Reading the interface between a minibinder and L-fucose mutarotase

The binder covers a surface of bacterial L-fucose mutarotase made mostly of loops, with parts of helices and strands alongside. It includes charged and polar side chains as well as a largely hydrophobic stretch near the target's C terminus. The binder is an 88-residue minibinder that meets this surface with two helices.

Target sequence: MLKGIDQRLTAEILHMLMSMGHGDSVLLCDVNHPAAEIARHTVAGKVLHMAGSDLPAAIGALLSLMPLDTFIPEPVQRMKVVGDPEAQLPLFSEIQSVVNEIEGRDVGMGALDRFEFYAAARNCFGVIRTSDSGPYGCFILTKGVINLPPVISVNL

Starting binder sequence: MSVSDYSLDQLREAYRILEGAAGEVQPSLNAKRRARRNAERDGDLGREERRGRLANLDAGIRQSEGFKEAYAANMRRVQAEIDRQEAQ

Folding the sequences together gives this model.
């Protein structure tokens, strides 16, 4: 245990977050997500676990340390509900609120269809599986940089 | 906003921040290159699976290399303005 670090953040998760650079992404997912198959494609190569956590708690723990990218409009991506792409599940509003509160701004959240989401997930740096048992509990978060001065022009 | 709008102290602070951010890119690049070497050597991967993994890792490596280049360019731009103001 470390002072000032959320207990949900394991040594493996902390190591992954520290290894990630600007523009790298991480998938947080529920128990129904095909995490093992996706993780084999990622830099980390295996599933990391945030046991005992639902998605709002897990995202809160992650964002207590990882800054979100400010150079893209939607540093958080969710999955569209299959067959109802305009559906707004209560979880999506909960995550939006958690993210906005921690970042101190209105953070853009995009939505990808199922197969686009899986393709994006395979390009992540790593995968964190939570204990959340709900549907559509999968989010891709893109890491930014702390305190980047506005004079800086970044050509990505 | 132009680098010429910044004071010398602000430019020095910006340089320090850029240097730190550039330093954070290298561990990511190293991890991606290591993962790529491991995928190349993995005898258990089928041909198509290996090809897909290498393509994804190569894209990630290009992204990290792009950030590294972008940070280096911004550091040179800030340093040039520091040099210009110090010569006045």
């Amino acid at each position: 245990m470390l002072k000032g670090i959320d207990q949900r953040l394991t040594a493996e998760i902390l190591h992954m977050l520290m290894s990630m650079g600007h523009g790298d992404s991480v998938l947080l997912c529920d128990v129904n997500h095909p995490a093992a198959e996706i993780a084999r494609h990622t830099v980390a190569g295996k599933v990391l676990h945030m046991a005992g956590s639902d998605l709002p708690a897990a995202i809160g723990a992650l964002l207590s340390l990882m800054p979100l990218d400010t150079f893209i409009p939607e540093p958080v991506q969710r999955m569209k509900v299959v067959g109802d792409p305009e559906a707004q599940l209560p979880l999506f509003s909960e995550i939006q609120s958690v993210v906005n509160e921690i970042e101190g701004r209105d953070v853009g959240m995009g939505a990808l269809d199922r197969f686009e989401f899986y393709a994006a997930a395979r390009n992540c740096f790593g995968v964190i599986r939570t204990s959340d048992s709900g549907p559509y509990g999968c989010f891709i978060l893109t890491k930014g940089v702390i305190n980047l001065p506005p004079v800086i022009s970044v050509n990505l | 906003m132009s680098v010429s709008d910044y004071s010398l102290d602000q430019l020095r602070e910006a340089y320090r921040i850029l240097e730190g951010a550039a330093g954070e890119v290298q561990p990511s690049l190293n991890a991606k290159r290591r993962a790529r070497r491991n995928a190349e050597r993995d005898g258990d991967l089928g041909r198509e699976e290996r090809r897909g993994r290498l393509a994804n890792l190569d894209a990630g490596i290009r992204q990290s290399e792009g950030f590294k280049e972008a940070y280096a360019a911004n550091m040179r731009r800030v340093q040039a303005e520091i040099d210009r103001q110090e010569a006045q």

Every structure and binding effect here is computed, not measured. Each candidate is made from the best design so far, called the parent, and compared with it. All mutations are in the binder.

Does R53→K, in helix 2, help or hurt?

Prediction: It helps. Like arginine, lysine hydrogen-bonds to the backbone of target R40 and rests against target R40 and H41. The backbone of binder D44 also gains a hydrogen bond to target R40, so the shorter side chain may let the nearby binder loop settle closer. K53 is carried forward.

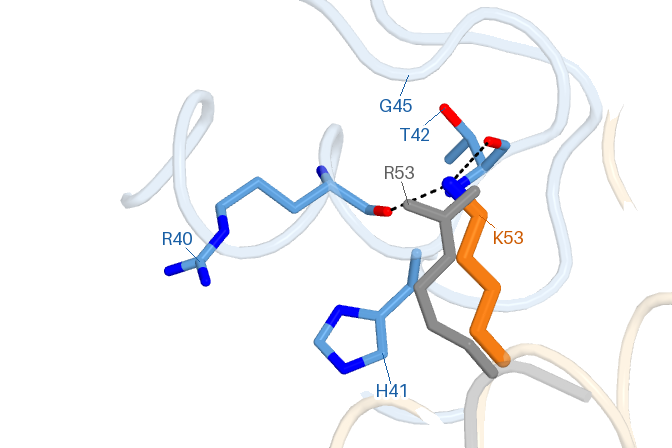
R53→K with target R40, H41, T42 and G45, showing the old side chain in gray, the new one in orange and target residues in blue. The close-ups each come from a single predicted structure, whose polar contacts are dashed; the text counts only contacts that most of the models share.

What is the binding outcome of V3→W, in the binder's N-terminal loop?

Prediction: Binding is expected to stay about the same. Valine touches target V151, while tryptophan also reaches P149 and I152. Binder I17 and A21 gain contacts with target N147 and V145, respectively, but binder A14 and I17 lose target P149. The gains and losses may cancel, and the parent stays.

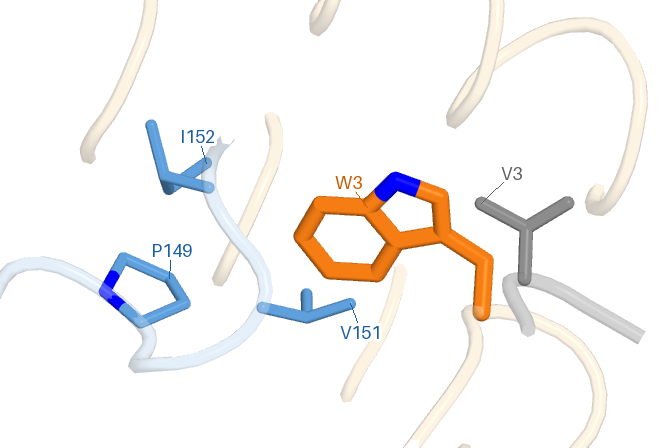
V3→W with target P149, V151 and I152.

Would E49→K with F67→E, both in helix 2, tighten or loosen the grip on the target?

Prediction: The modelled grip loosens greatly, and no reliable bound arrangement emerges. In the parent, E49 forms a salt bridge with target R40, and F67 lies against target H22, G23, V154 and L156. Lysine would face a like charge, and glutamate would put a charge where a ring had packed. Either could explain the loss, and neither is kept.

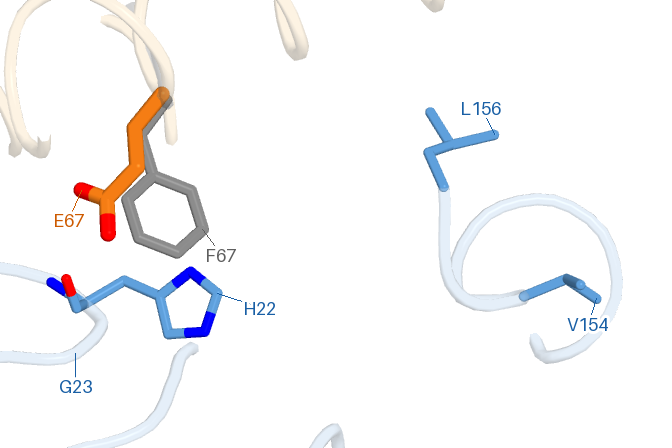
F67→E with target H22, G23, V154 and L156.

Rank S28→Q, in helix 1, against the parent: which is predicted to bind more strongly?

Prediction: The parent, by a wide margin. Its serine hydrogen-bonds to target D24 and shares a backbone hydrogen bond with target S19. Glutamine makes no lasting contact, and the binder sits differently, suggesting that the longer side chain does not fit this close approach.

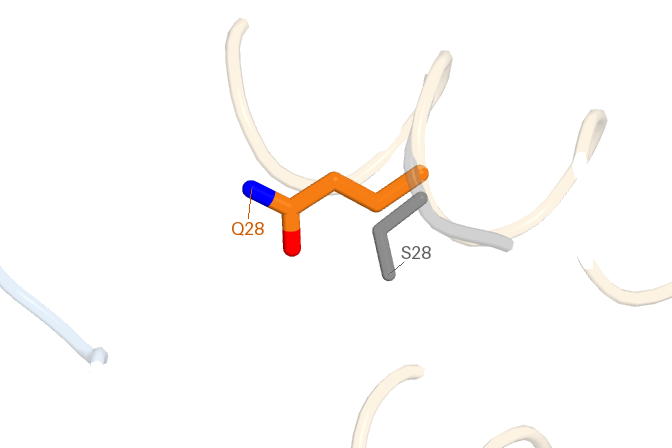
S28→Q, with the old binder laid onto the new pose and no target residue near enough to draw.

Does A14→L, in helix 1, help or hurt?

Prediction: It helps. Alanine touches only target P149, whereas leucine also reaches I152, probably burying more of the hydrophobic stretch. Binder Y71 gains contact with target V154, though binder V3 eases away from target V151 and binder I17 from target P149. L14 joins the parent.

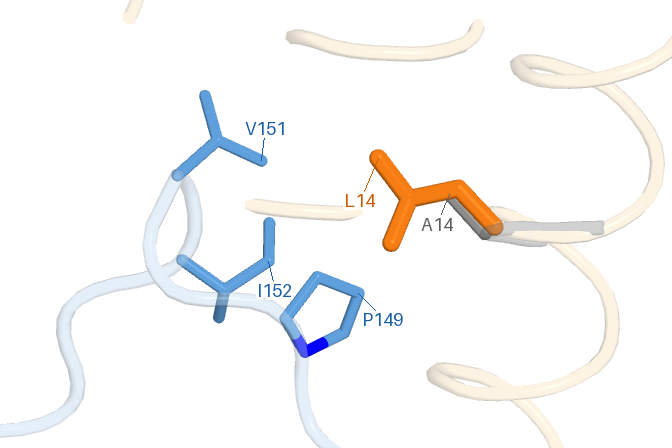
A14→L with target P149, V151 and I152.

How does binding respond to S28→Y with A31→W, both in helix 1?

Prediction: Computed binding is severely impaired, and the binder cannot be placed with confidence. In the parent, S28 contacts target S19, M20 and D24, and A31 sits against target F125. Large rings probably crowd these sites, though their effects cannot be separated. The parent stays.

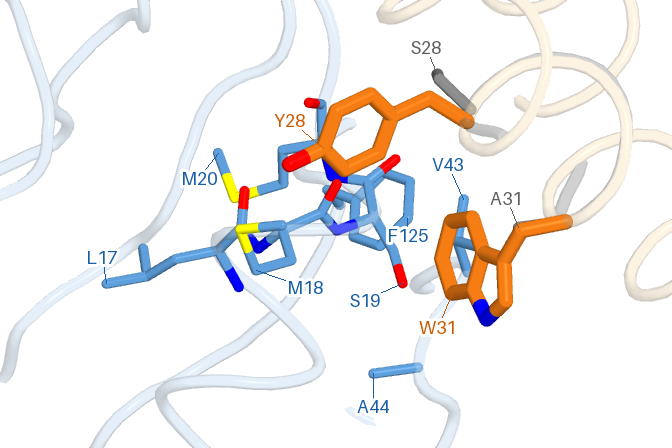
S28→Y and A31→W laid onto the parent's pose, with target L17, M18, S19, M20, V43, A44 and F125.

Would V3→L, in the N-terminal loop, tighten or loosen the grip?

Prediction: Neither, likely. Leucine rests against target V151, which the parent's valine only grazes. Binder I17 gains target N147, but binder R77 loses its hydrogen bond to the backbone of target V151. The exchange appears roughly even, so V3 remains.

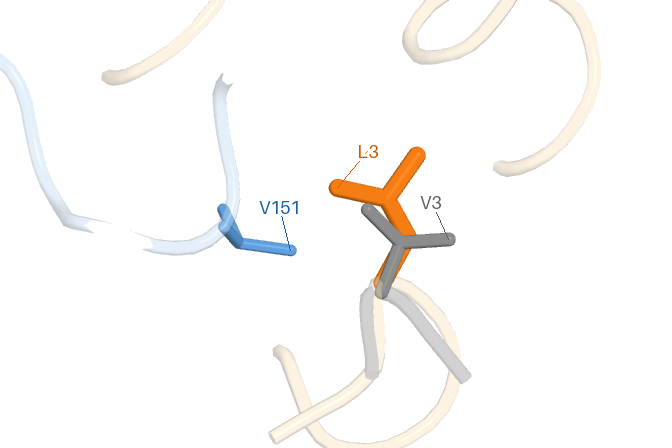
V3→L with target V151.

Rank V25→N with P27→V, both in helix 1, against the parent: which is expected to bind more strongly?

Prediction: The candidate appears stronger. V25 has no stable target contact, and asparagine only brushes target G21. At position 27, valine packs against target S19, which proline scarcely reaches. Binder V3, I17 and A21 gain contacts with target V151, N147 and V145, respectively, while binder S28 loses its backbone bond to target S19 and binder Y71 leaves target V154. Removing proline may also steady the helix, but neither mutation is tested alone. Both are carried forward.

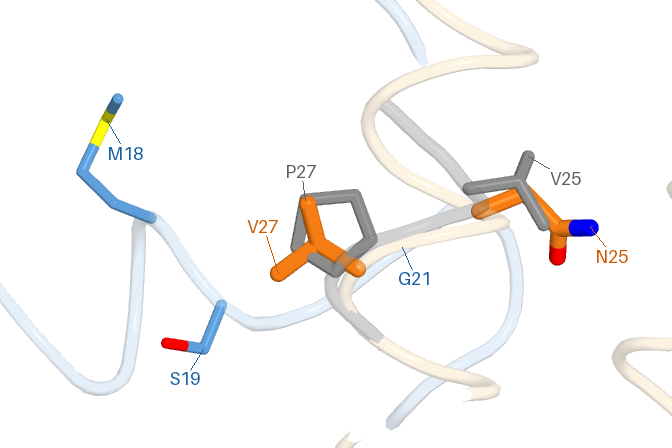
P27→V and V25→N with target M18, S19 and G21.

Does I17→E, in helix 1, help or hurt?

Prediction: It hurts badly. Isoleucine lies against target N147 and L148, while glutamate keeps only L148. Binder A21 loses target V145, and binder D44 and K53 lose contacts with target R40. A charge beside the hydrophobic stretch is probably costly enough to disturb distant parts of the interface. I17 stays.

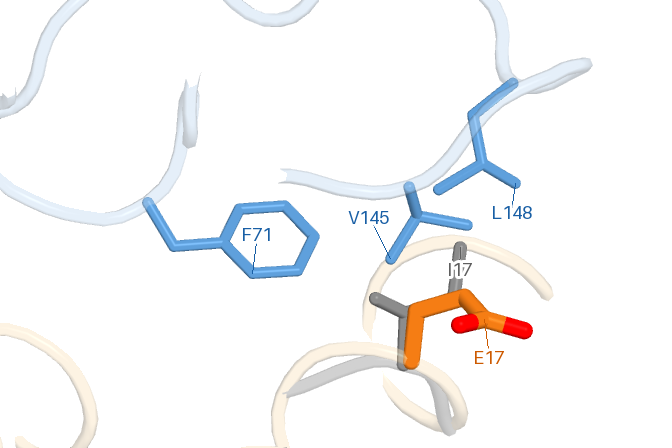
I17→E, with the old binder laid onto the new pose, beside target F71, V145 and L148.

What is the binding outcome of Y6→D, in the N-terminal loop, with L18→P, in helix 1?

Prediction: Modelled binding is impaired. The parent's Y6 packs against target V151 and its L18 against target I152, but neither replacement holds a contact. Binder V3 and F67 also lose hydrophobic contacts, although binder S28 regains its backbone bond to target S19. Lost packing and a proline-strained helix are both plausible causes. Neither mutation is kept.

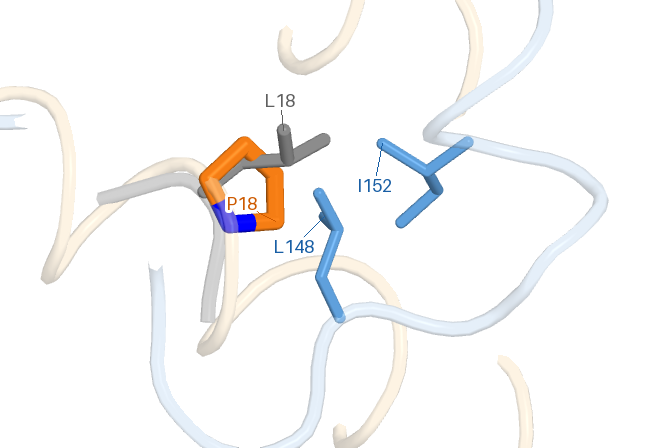
L18→P with target L148 and I152.

Would N56→R with F67→Y, both in helix 2, tighten or loosen the grip?

Prediction: Probably neither. Tyrosine keeps phenylalanine's contacts. Arginine trades asparagine's hydrogen bond to the backbone of target R122 for one to target H41 and packs more widely, but its charge comes close to that of target R122, which may offset any gain. Binder S28 recovers its backbone bond, and binder Q63 loses packing against target G23. The parent stays.

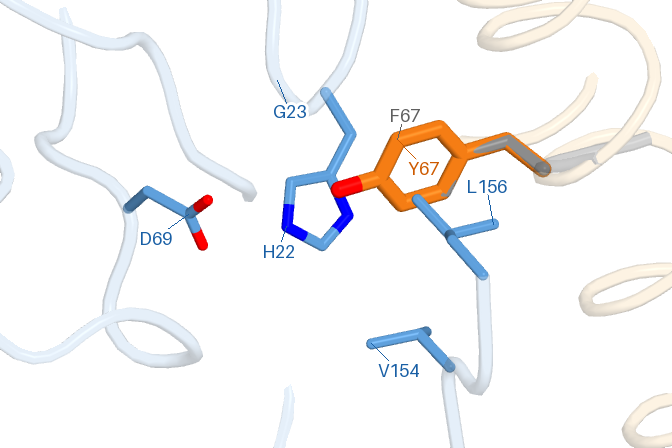
F67→Y with target H22, G23, D69, V154 and L156.

Rank L14→H, in helix 1, against the parent: which is predicted to bind more strongly?

Prediction: The parent, by far. Leucine covers target P149 and I152, whereas histidine yields no dependable bound structure. A polar, rigid ring presumably suits this nonpolar patch less well than either leucine or alanine.

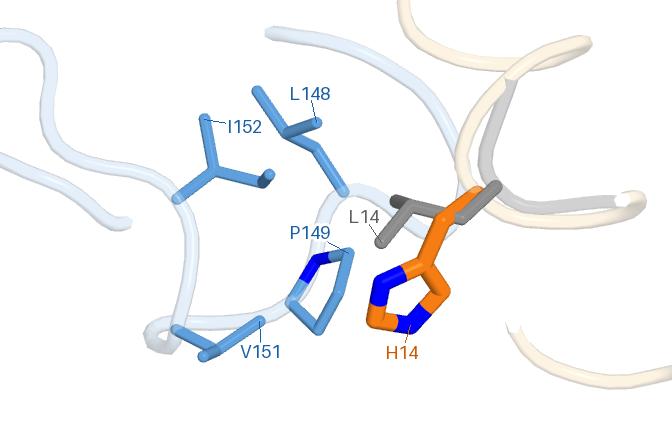
L14→H laid onto the parent's pose, with target L148, P149, V151 and I152.

Does S28→T, in helix 1, with Q63→L, in helix 2, help or hurt?

Prediction: It hurts greatly, leaving the binder's placement uncertain. Both parent residues hydrogen-bond to target D24, and Q63 also bonds to the backbone of target G23. Leucine's side chain cannot make these bonds, and threonine keeps a hydroxyl but adds a methyl group that may crowd the site. Either could be responsible, and the parent stays.

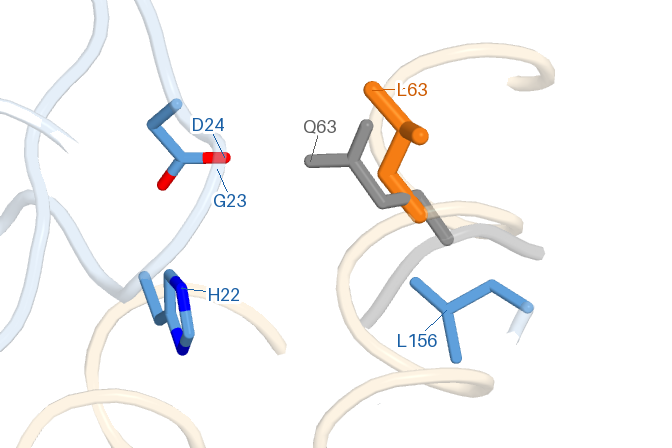
Q63→L laid onto the parent's pose, with target H22, G23, D24 and L156.

How does binding respond to V3→F, in the N-terminal loop, with L14→R, in helix 1?

Prediction: Binding is expected to be much weaker. Binder position 3 shifts from target V151 to I152. Unlike leucine, arginine misses target I152, instead touching target F71 and L148 and bonding to the backbone of target P149. Binder L18, D44 and F67 also lose contacts. Since position 3 tolerates other large residues, arginine is the likelier cause, though it is not tested alone. Neither mutation is kept.

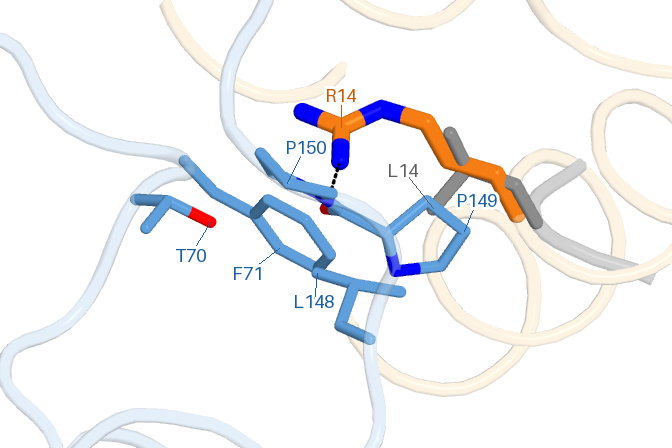
L14→R, with the old binder laid onto the new pose, beside target T70, F71, L148, P149 and P150.

Would F67→Y alone, in helix 2, tighten or loosen the grip?

Prediction: Neither, likely. Both rings lie against target H22, G23, V154 and L156, and the added hydroxyl makes no new bond to the target. The ring seems to do the work, and F67 remains.

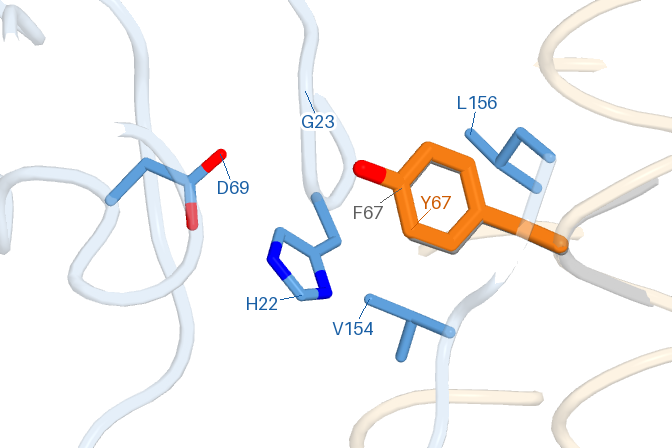
F67→Y with target H22, G23, D69, V154 and L156.

Rank G66→V with F67→V, both in helix 2, against the parent: which is expected to bind more strongly?

Prediction: The parent, by a large margin, and the candidate finds no trustworthy pose. Binder G66 just grazes target L156, so valine there might intrude, while valine at 67 is probably too short to span the ring's patch. The two effects cannot be separated.

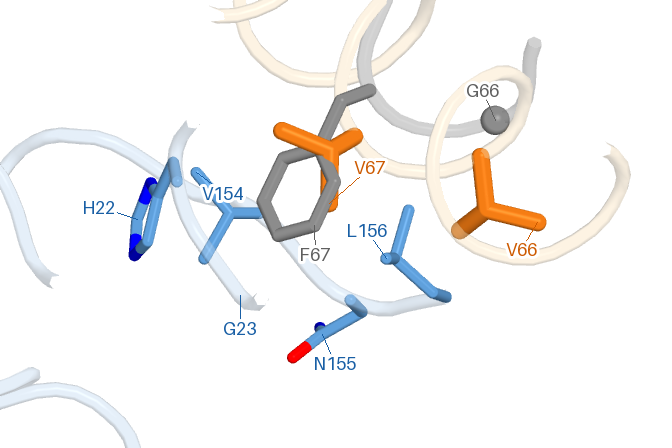
F67→V and G66→V laid onto the parent's pose, with target H22, G23, V154, N155 and L156.

The best design overall carries A14→L, V25→N, P27→V and R53→K, and is predicted to bind far better than the starting binder, with a confidently modelled interface.

Its sequence is: MSVSDYSLDQLRELYRILEGAAGENQVSLNAKRRARRNAERDGDLGREERRGKLANLDAGIRQSEGFKEAYAANMRRVQAEIDRQEAQ

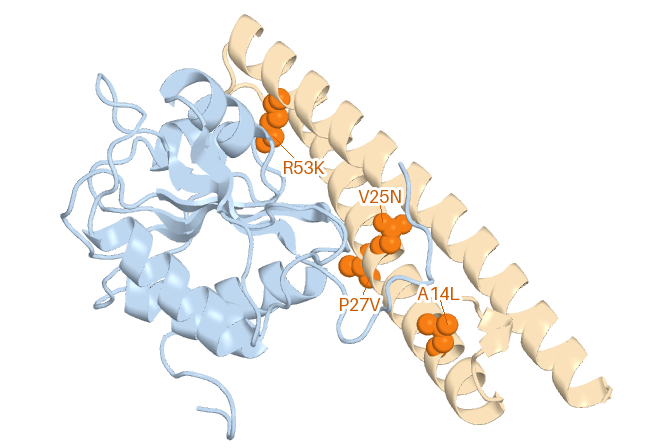
The whole final complex, with the target in pale blue, the binder in pale orange and side chains that differ from the start as orange spheres.

Along the target's C-terminal stretch, from V145 to L156, the predictions favor nonpolar binder side chains: leucine at 14, isoleucine at 17 and an aromatic ring, phenylalanine or tyrosine, at 67. Binder Y6 and L18 appear worth keeping, though they are tested only together. Position 3 accepts valine, leucine or tryptophan about equally.

Around target S19 to D24, they favor a small serine at binder position 28, the N25 and V27 pair, and probably a hydrogen-bonding glutamine at 63. Near target R40, they prefer lysine to arginine at binder position 53. The best design also has salt bridges from binder E24, K32 and E49 to target K143, D24 and R40, respectively, none tested in isolation.

The predictions argue against histidine at 14, glutamate at 17 and a longer side chain at 28. Paired mutations add less certain warnings against arginine at 14, proline at 18, added bulk at 31 or 66, a reversed charge at 49 and loss of the ring at 67.